Substitutions in a nanobody designed against a bacterial HicA family toxin

Target, a HicA family toxin of a type II toxin-antitoxin system: MKSLSSREVIKMLEADGWVHVRTKGDHHQYKHPTKPGRVTVAHPVKDIPPKTLRSIYRQAGWNWDERK

Starting binder, a nanobody (VHH): QVQLVESGGGLVQAGDSLRVSCAGSGFDGVILYLGWFRQAPGKEREFVASILFTGTTDYADSVRGRFTISRDNAESMMYLQMNSLKPEDTAVYYCAALDTATASLRRPSGWEYWGQGTQVTVSS

In silico complex, binder last:
């Protein structure tokens, strides 16, 4: 199963309208103007662990089964 | 090497439907946006529709309600279902892709990758 880098995930968040609101250490937090919650991404990370990537998808409301 | 290949163009009559497809290959990451542009003879290439990897769509006013863009991320395919076709829809239809975030999706200059185009001709 293909993993993603934090750079790729940040591009996806930005394209989906998420806005960077805070950095604490290497953790970058994002909020969306119309979606609830926050997404936290450790950056930089070359290969995000699968459980972490699935958590990011859940936080962002993205379909895990359709990722490619 | 990124490649986009359109198919499904042809000659139809006004009022008919037609579905064009775009097959993508060679991407190293997530394809953020896919889109369709079209170019009629003597005119500039114009925006038709776009779709984000999440399924969020945008349409030019001239096609809204008649055309539907969709994508299959697992298969790297994009489709444009064109209903209620008019002679004014006659054009070469281009598939386009963008794997970076941008605000310029309605302009051709905002897109990184292009297919060769497929001709759609709508006779009256």
């Amino acid at each position: 199963m293909k993993s993603l880098s934090s750079r790729e995930v940040i591009k996806m968040l930005e394209a989906d309208g998420w806005v960077h609101v805070r950095t604490k250490g290497d953790h970058h937090q994002y909020k969306h103007p119309t979606k609830p919650g926050r997404v936290t991404v450790a950056h930089p990370v070359k290969d995000i662990p699968p459980k972490t990537l699935r958590s990011i998808y859940r936080q962002a409301g993205w379909n895990w089964d359709e990722r490619k | 090497q990124v490649q986009l290949v359109e198919s499904g163009g042809g000659l139809v009559q006004a009022g008919d439907s037609l579905r064009v497809s775009c097959a993508g290959s060679g991407f190293d990451g997530v394809i953020l946006y896919l889109g369709w542009f079209r170019q009629a003879p003597g005119k500039e290439r114009e925006f038709v529709a776009s779709i984000l990897f999440t399924g969020t769509t945008d349409y030019a006013d001239s096609v809204r309600g008649r055309f539907t863009i969709s994508r299959d991320n697992a298969e790297s395919m994009m489709y444009l279902q064109m209903n209620s076709l008019k002679p004014e829809d006659t054009a070469v239809y281009y598939c386009a892709a963008l794997d970076t975030a941008t605000a310029s999706l309605r302009r051709p200059s905002g897109w990184e990758y292009w297919g060769q185009g497929t001709q759609v001709t709508v006779s009256s």

Residues are numbered sequentially along each chain, not by an antibody scheme. All structures and binding effects below were computed rather than measured, and may be mistaken.

The site centred on a helix of the target bearing Glu8, Lys11, Met12, Glu14, Ala15 and Asp16, together with the loop residues Leu4 and Trp62. In the binder's CDR1, Val30 lay against target Leu4 and Met12, and Leu32 against Lys11, Met12 and Ala15. Binder Tyr33 rested on Ala15 and hydrogen-bonded to its backbone, while binder Asp28 made a backbone hydrogen bond with target Lys2. In CDR2, Leu52 met target Ala15 and Asp16, Phe53 met Met12 and Trp62, and Thr54 met Asp16. From CDR3, Ala101 touched target Ala15. Each candidate was made from the running best, initially this design, and compared with it. Substitutions always refer to the binder.

Carrying S104L, the binder was predicted to attach to the target more firmly. Position 104 lies in CDR3, and neither serine nor leucine made a lasting contact with the target, so the contacts did not explain the gain. The larger, nonpolar side chain may have helped to settle the loop. The substitution was carried forward.

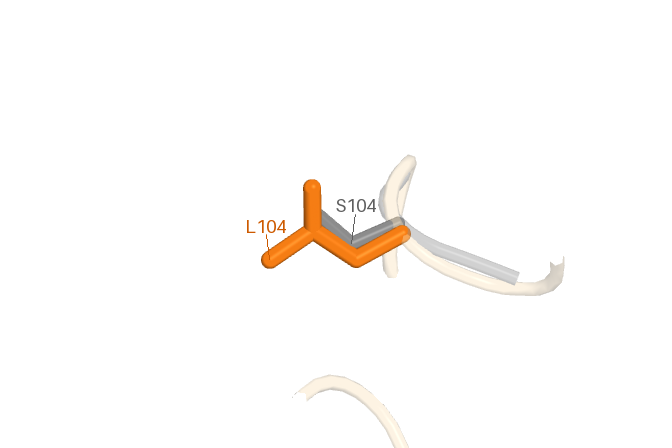
S104L, with no target residue near enough to draw; in the close-ups the old side chain is gray, the new one orange and target residues blue. These views use one predicted model apiece and draw its polar contacts as dashes; the text goes by what most predictions agree on, which may be fewer bonds.

Given F53N, the model expected greatly diminished binding. Phe53 of CDR2 had lain against target Met12 and Trp62, whereas the asparagine candidate could not be placed reliably on the target. Methionine and tryptophan offer a nonpolar surface well suited to a phenyl ring, and a short polar amide was probably unable to cover it. Phe53 was retained.

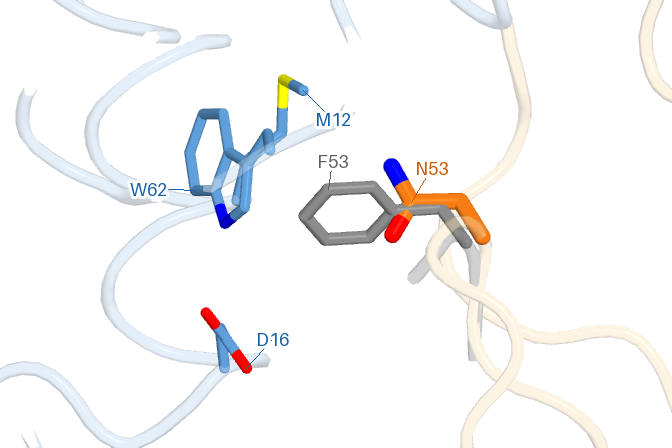
F53N laid onto the earlier design's pose, with target Met12, Asp16 and Trp62.

In the G29Y variant, the binder's predicted hold on the target was much weaker. Gly29 of CDR1 had only grazed target Glu8, yet with tyrosine there no dependable binding arrangement emerged. Glycine takes up little room and permits backbone angles that other residues resist, so the ring may have crowded the interface or distorted the loop. The candidate was set aside.

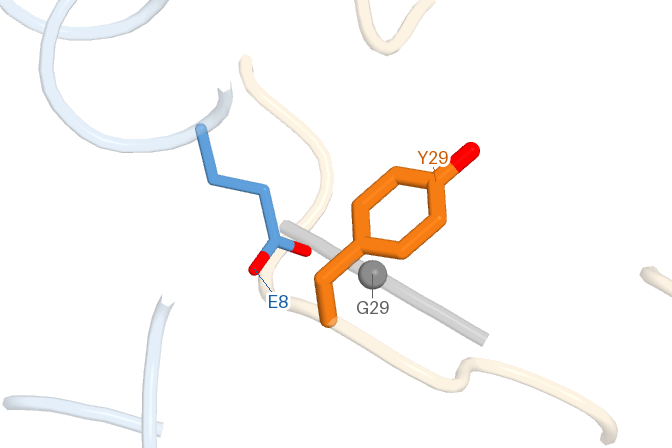
G29Y laid onto the earlier design's pose, with target Glu8.

With G29D and L52F together, affinity for the target was predicted to decrease sharply. Binder Gly29 had been close to target Glu8, and binder Leu52 had rested on Ala15 and Asp16; the candidate's position on the target was uncertain. Aspartate may have been repelled by Glu8 or, like tyrosine, disturbed a loop that needed glycine, and phenylalanine may have been too broad for the leucine's place. This candidate could not separate the two effects, and neither substitution was kept.

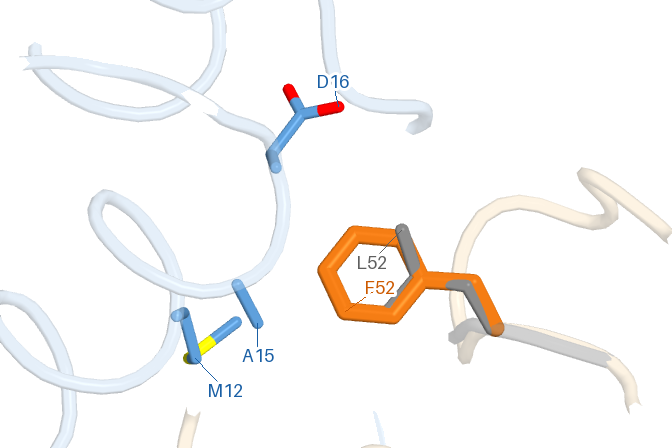
L52F laid onto the earlier design's pose, with target Met12, Ala15 and Asp16.

When Y33N and A101H were introduced into the running best, modelled binding declined steeply. In the running best, Tyr33 of CDR1 touched target Ala15 and hydrogen-bonded to its backbone, while Ala101 of CDR3 touched Glu14 and Ala15. The candidate yielded no trustworthy complex. Removing an aromatic ring on one side of Ala15 and adding a bulky polar ring on another could each have spoiled the fit. Both were discarded.

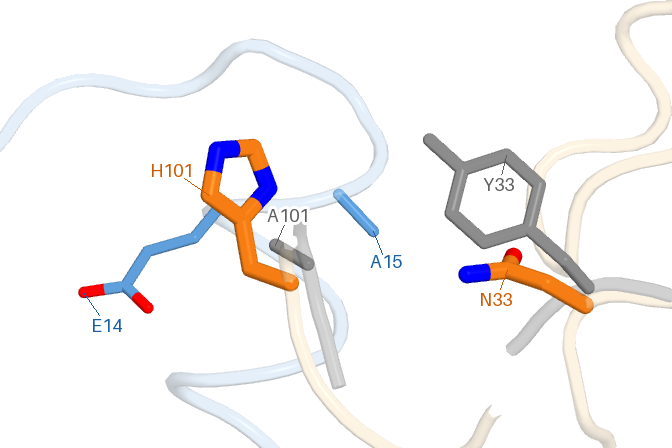
Y33N and A101H laid onto the earlier design's pose, with target Glu14 and Ala15.

Y33V with L52A gave a much worse predicted binder. Both original side chains had lain against target Ala15, with Leu52 also reaching Asp16, and the model could not dock the candidate with any assurance. The replacements were nonpolar but smaller. Because alanine projects so little from a helix, the binder must supply the reach, and the shortened pair probably left a gap, although their separate contributions were unknown. The running best was unchanged.

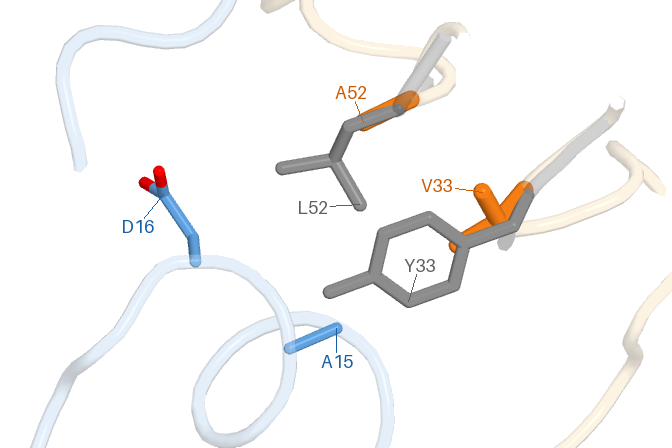
Y33V and L52A laid onto the earlier design's pose, with target Ala15 and Asp16.

Carrying A101P, the binder was predicted to attach far more firmly. Alanine at this CDR3 position had touched target Glu14 and Ala15; proline kept both contacts and added Lys11. These three residues lie together on one face of the helix, where a compact nonpolar ring can rest on the alanine and the hydrocarbon stems of the two charged side chains. Proline also restricts the backbone, and may have held CDR3 in a shape suited to binding. This candidate, with S104L and A101P, became the running best.

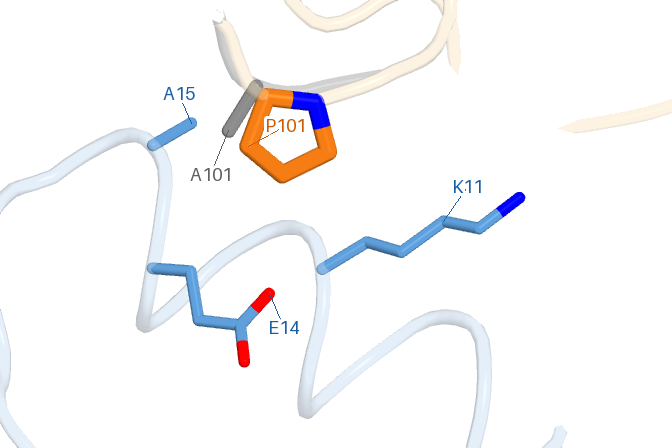
A101P, with target Lys11, Glu14 and Ala15.

Given P101Y, the model expected binding to be greatly diminished. Of the proline's three partners on the target, tyrosine retained only Ala15. Elsewhere, binder Leu32 lost contact with target Ala15, and binder Leu52 with Asp16. A new salt bridge between binder Asp28 and target Lys2 did not compensate. The large ring probably kept the neighbouring loops from seating closely on the helix, and Pro101 was retained.

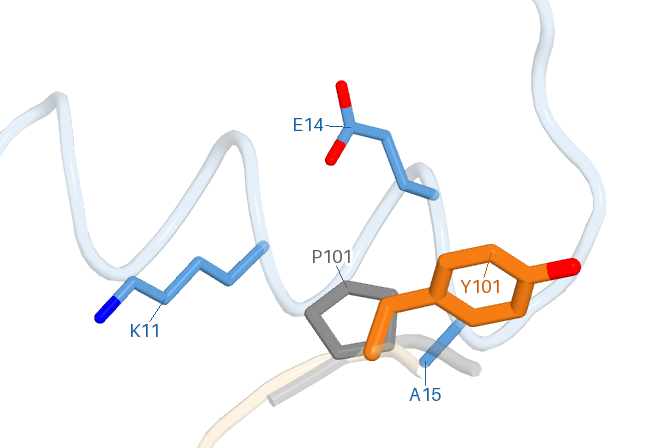
P101Y, with target Lys11, Glu14 and Ala15.

In the L52F variant, now without an accompanying substitution, the predicted hold on the target was much weaker. Phenylalanine still touched target Ala15 and Asp16, as leucine had, but its neighbours suffered: binder Leu32 lost Lys11, Tyr33 lost Ala15 and Thr54 lost Asp16. Binder Asp99 gained a backbone hydrogen bond with target Lys11. The rigid ring seemed to keep its own contacts at the expense of the surrounding fit, suggesting that shape mattered here as well as hydrophobicity. Leu52 stayed.

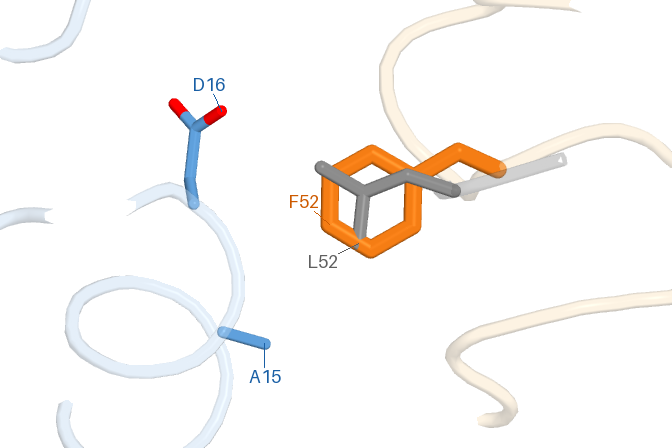
L52F, with target Ala15 and Asp16.

With P101K, affinity was predicted to decrease. Lysine touched only target Glu14, giving up the proline's contacts with Lys11 and Ala15. Although its charge complemented the glutamate, no salt bridge appeared, and the like-charged Lys11 was nearby. As with tyrosine, a longer side chain apparently could not reproduce the close fit of proline, and the candidate was dropped.

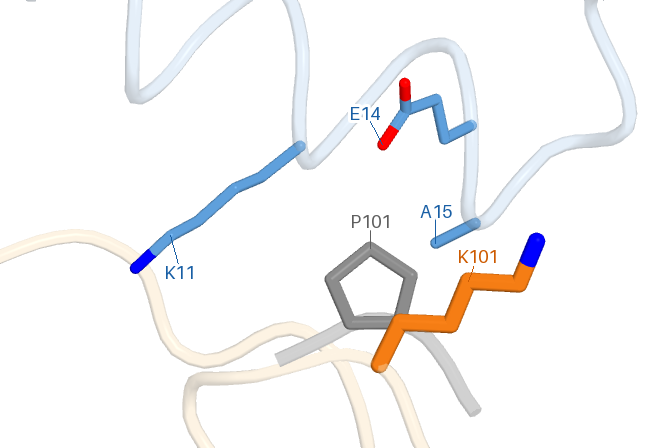
P101K, with target Lys11, Glu14 and Ala15.

When L52R was introduced into the running best, modelled binding declined. Arginine formed a hydrogen bond to the backbone of target Ala15 but lost the leucine's close contact with Ala15 and Asp16, and it made no salt bridge with the aspartate. Its flexibility may explain why it cost less than phenylalanine, but one polar bond seemed a poor exchange for a well-fitted aliphatic side chain. The substitution was not kept.

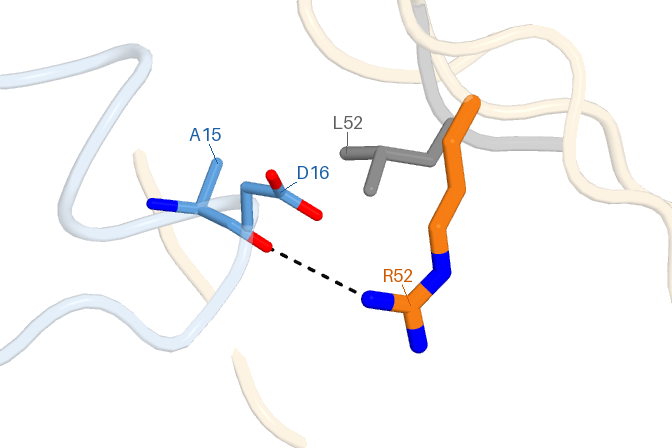
L52R, with target Ala15 and Asp16.

G110E with E112A gave a better predicted binder. Neither CDR3 position was in sustained contact with the target before or after, although binder Phe53 gained a contact with target Asp16. The pair moved a negative charge along the loop and removed a flexible glycine, which may have altered how CDR3 supported the binding face. The contacts offered little further explanation, and neither substitution could be credited alone. Both were carried forward, joining S104L and A101P.

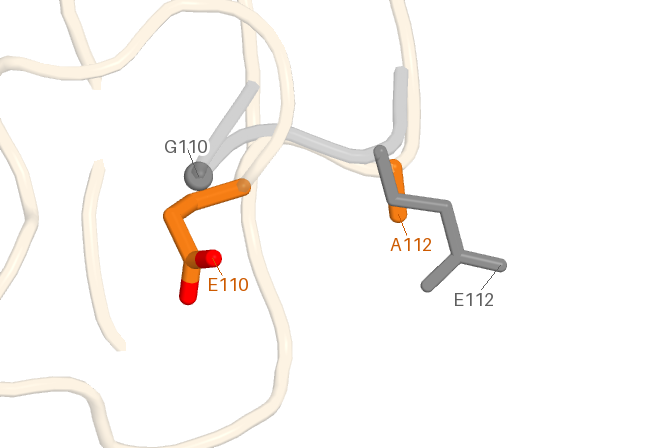
G110E and E112A, with no target residue near enough to draw.

Carrying D28A and Y33F, the binder was predicted to attach with about equal firmness. In the running best, these CDR1 residues no longer made their starting hydrogen bonds: Asp28 had no stable partner, and Tyr33 simply rested on target Ala15. Phenylalanine preserved that contact, and the new alanine just brushed target Lys2. Binder Val30 gained a backbone hydrogen bond with target Glu8, while binder Phe53 lost Asp16. The result suggested that the tyrosine hydroxyl was dispensable at this stage, though offsetting effects could not be excluded. The running best was kept.

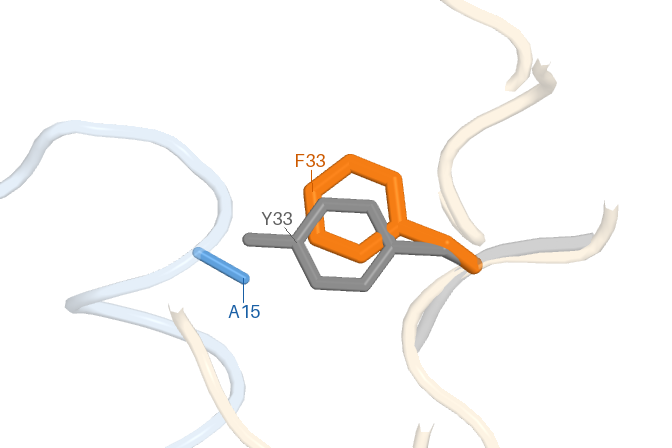
Y33F, with target Ala15.

Given D28E, the model expected essentially unaltered binding. Glutamate, like aspartate, formed no persistent contact with the target. Lengthening the acidic side chain did not secure a salt bridge to target Lys2, perhaps because both remained mobile and exposed to water. The substitution was not adopted.

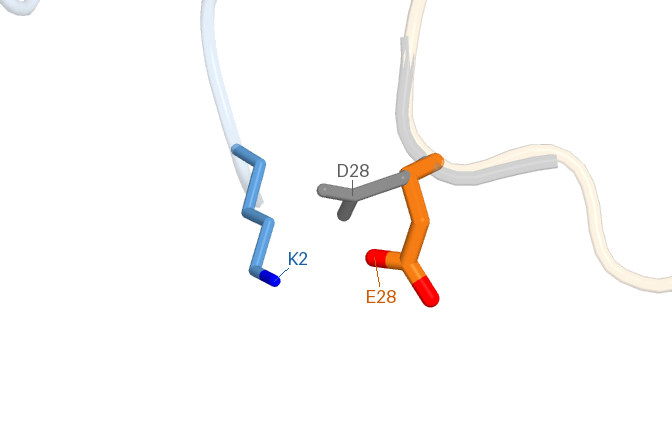
D28E, with target Lys2.

In the D28Y variant, the predicted hold on the target was about the same. Tyrosine made only glancing contact with target Lys2, where aspartate had made no steady one. The tolerance of acidic and aromatic side chains alike suggested that position 28 lay at the rim of the interface. Asp28 remained.

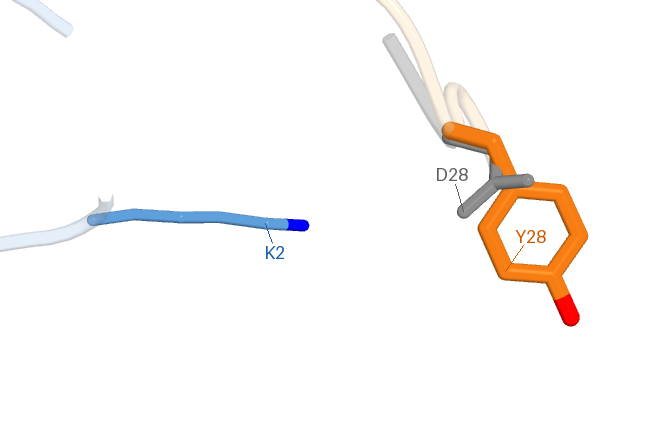
D28Y, with target Lys2.

With F53Y, affinity was predicted to decrease sharply. Phenylalanine had lain against target Met12, Asp16 and Trp62; tyrosine kept Met12, lost the other two and met Leu4 as the binder shifted on the target. Binder Val30 lost Met12 and gained a backbone hydrogen bond with Glu8, and binder Thr54 came against Trp62. The added hydroxyl probably lacked room or a polar partner in the original position. Together with the asparagine result, this suggested a need for a wholly nonpolar side chain, and Phe53 was retained.

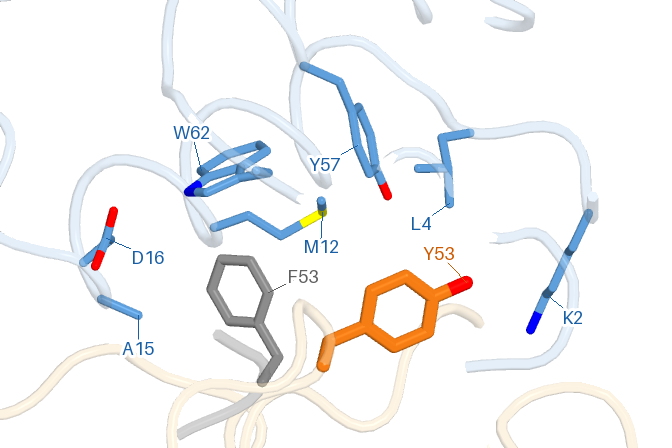
F53Y, with target residues including Leu4, Met12, Asp16 and Trp62.

The best design overall carried A101P, S104L, G110E and E112A, all in CDR3. It was predicted to bind far better than the starting design, and its interface was modelled with confidence.

Final binder: QVQLVESGGGLVQAGDSLRVSCAGSGFDGVILYLGWFRQAPGKEREFVASILFTGTTDYADSVRGRFTISRDNAESMMYLQMNSLKPEDTAVYYCAALDTPTALLRRPSEWAYWGQGTQVTVSS

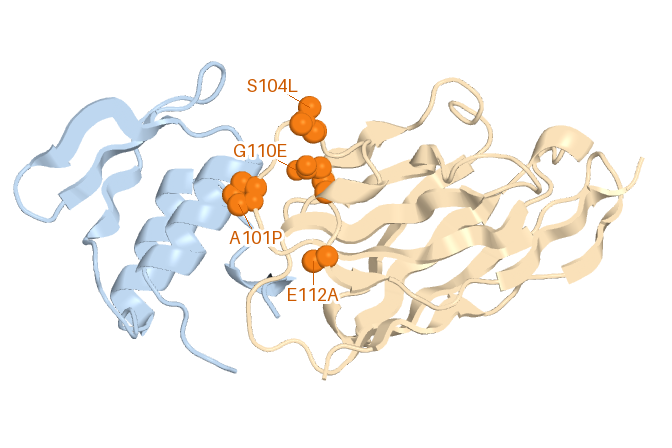
The final complex, with the target pale blue, the binder pale orange and the side chains that differ from the start as orange spheres.

The predictions favored a closely fitted, largely nonpolar binder surface around target Met12 and Ala15. On one side, binder Val30 covered target Leu4, Glu8 and Met12, and Phe53 covered Met12, Asp16 and Trp62, with phenylalanine strongly preferred to both polar alternatives. Target Ala15 was surrounded by binder Leu32, an aromatic ring at 33, the branched aliphatic Leu52 and the compact Pro101, which also spanned Lys11 and Glu14. Binder Thr54 touched target Asp16, and framework Asn73 hydrogen-bonded to the backbone of target Glu66; like Val30 and Leu32, these were never varied.

The predictions also favored keeping glycine at binder position 29 and avoiding large side chains at 101, phenylalanine or arginine at 52, polar groups at 53, and shrinking 33 and 52 together. Placing positive charges near the target's acidic residues did not repay the lost packing. Position 28 was permissive, while CDR3 positions outside the contact surface offered predicted gains, presumably by indirect means.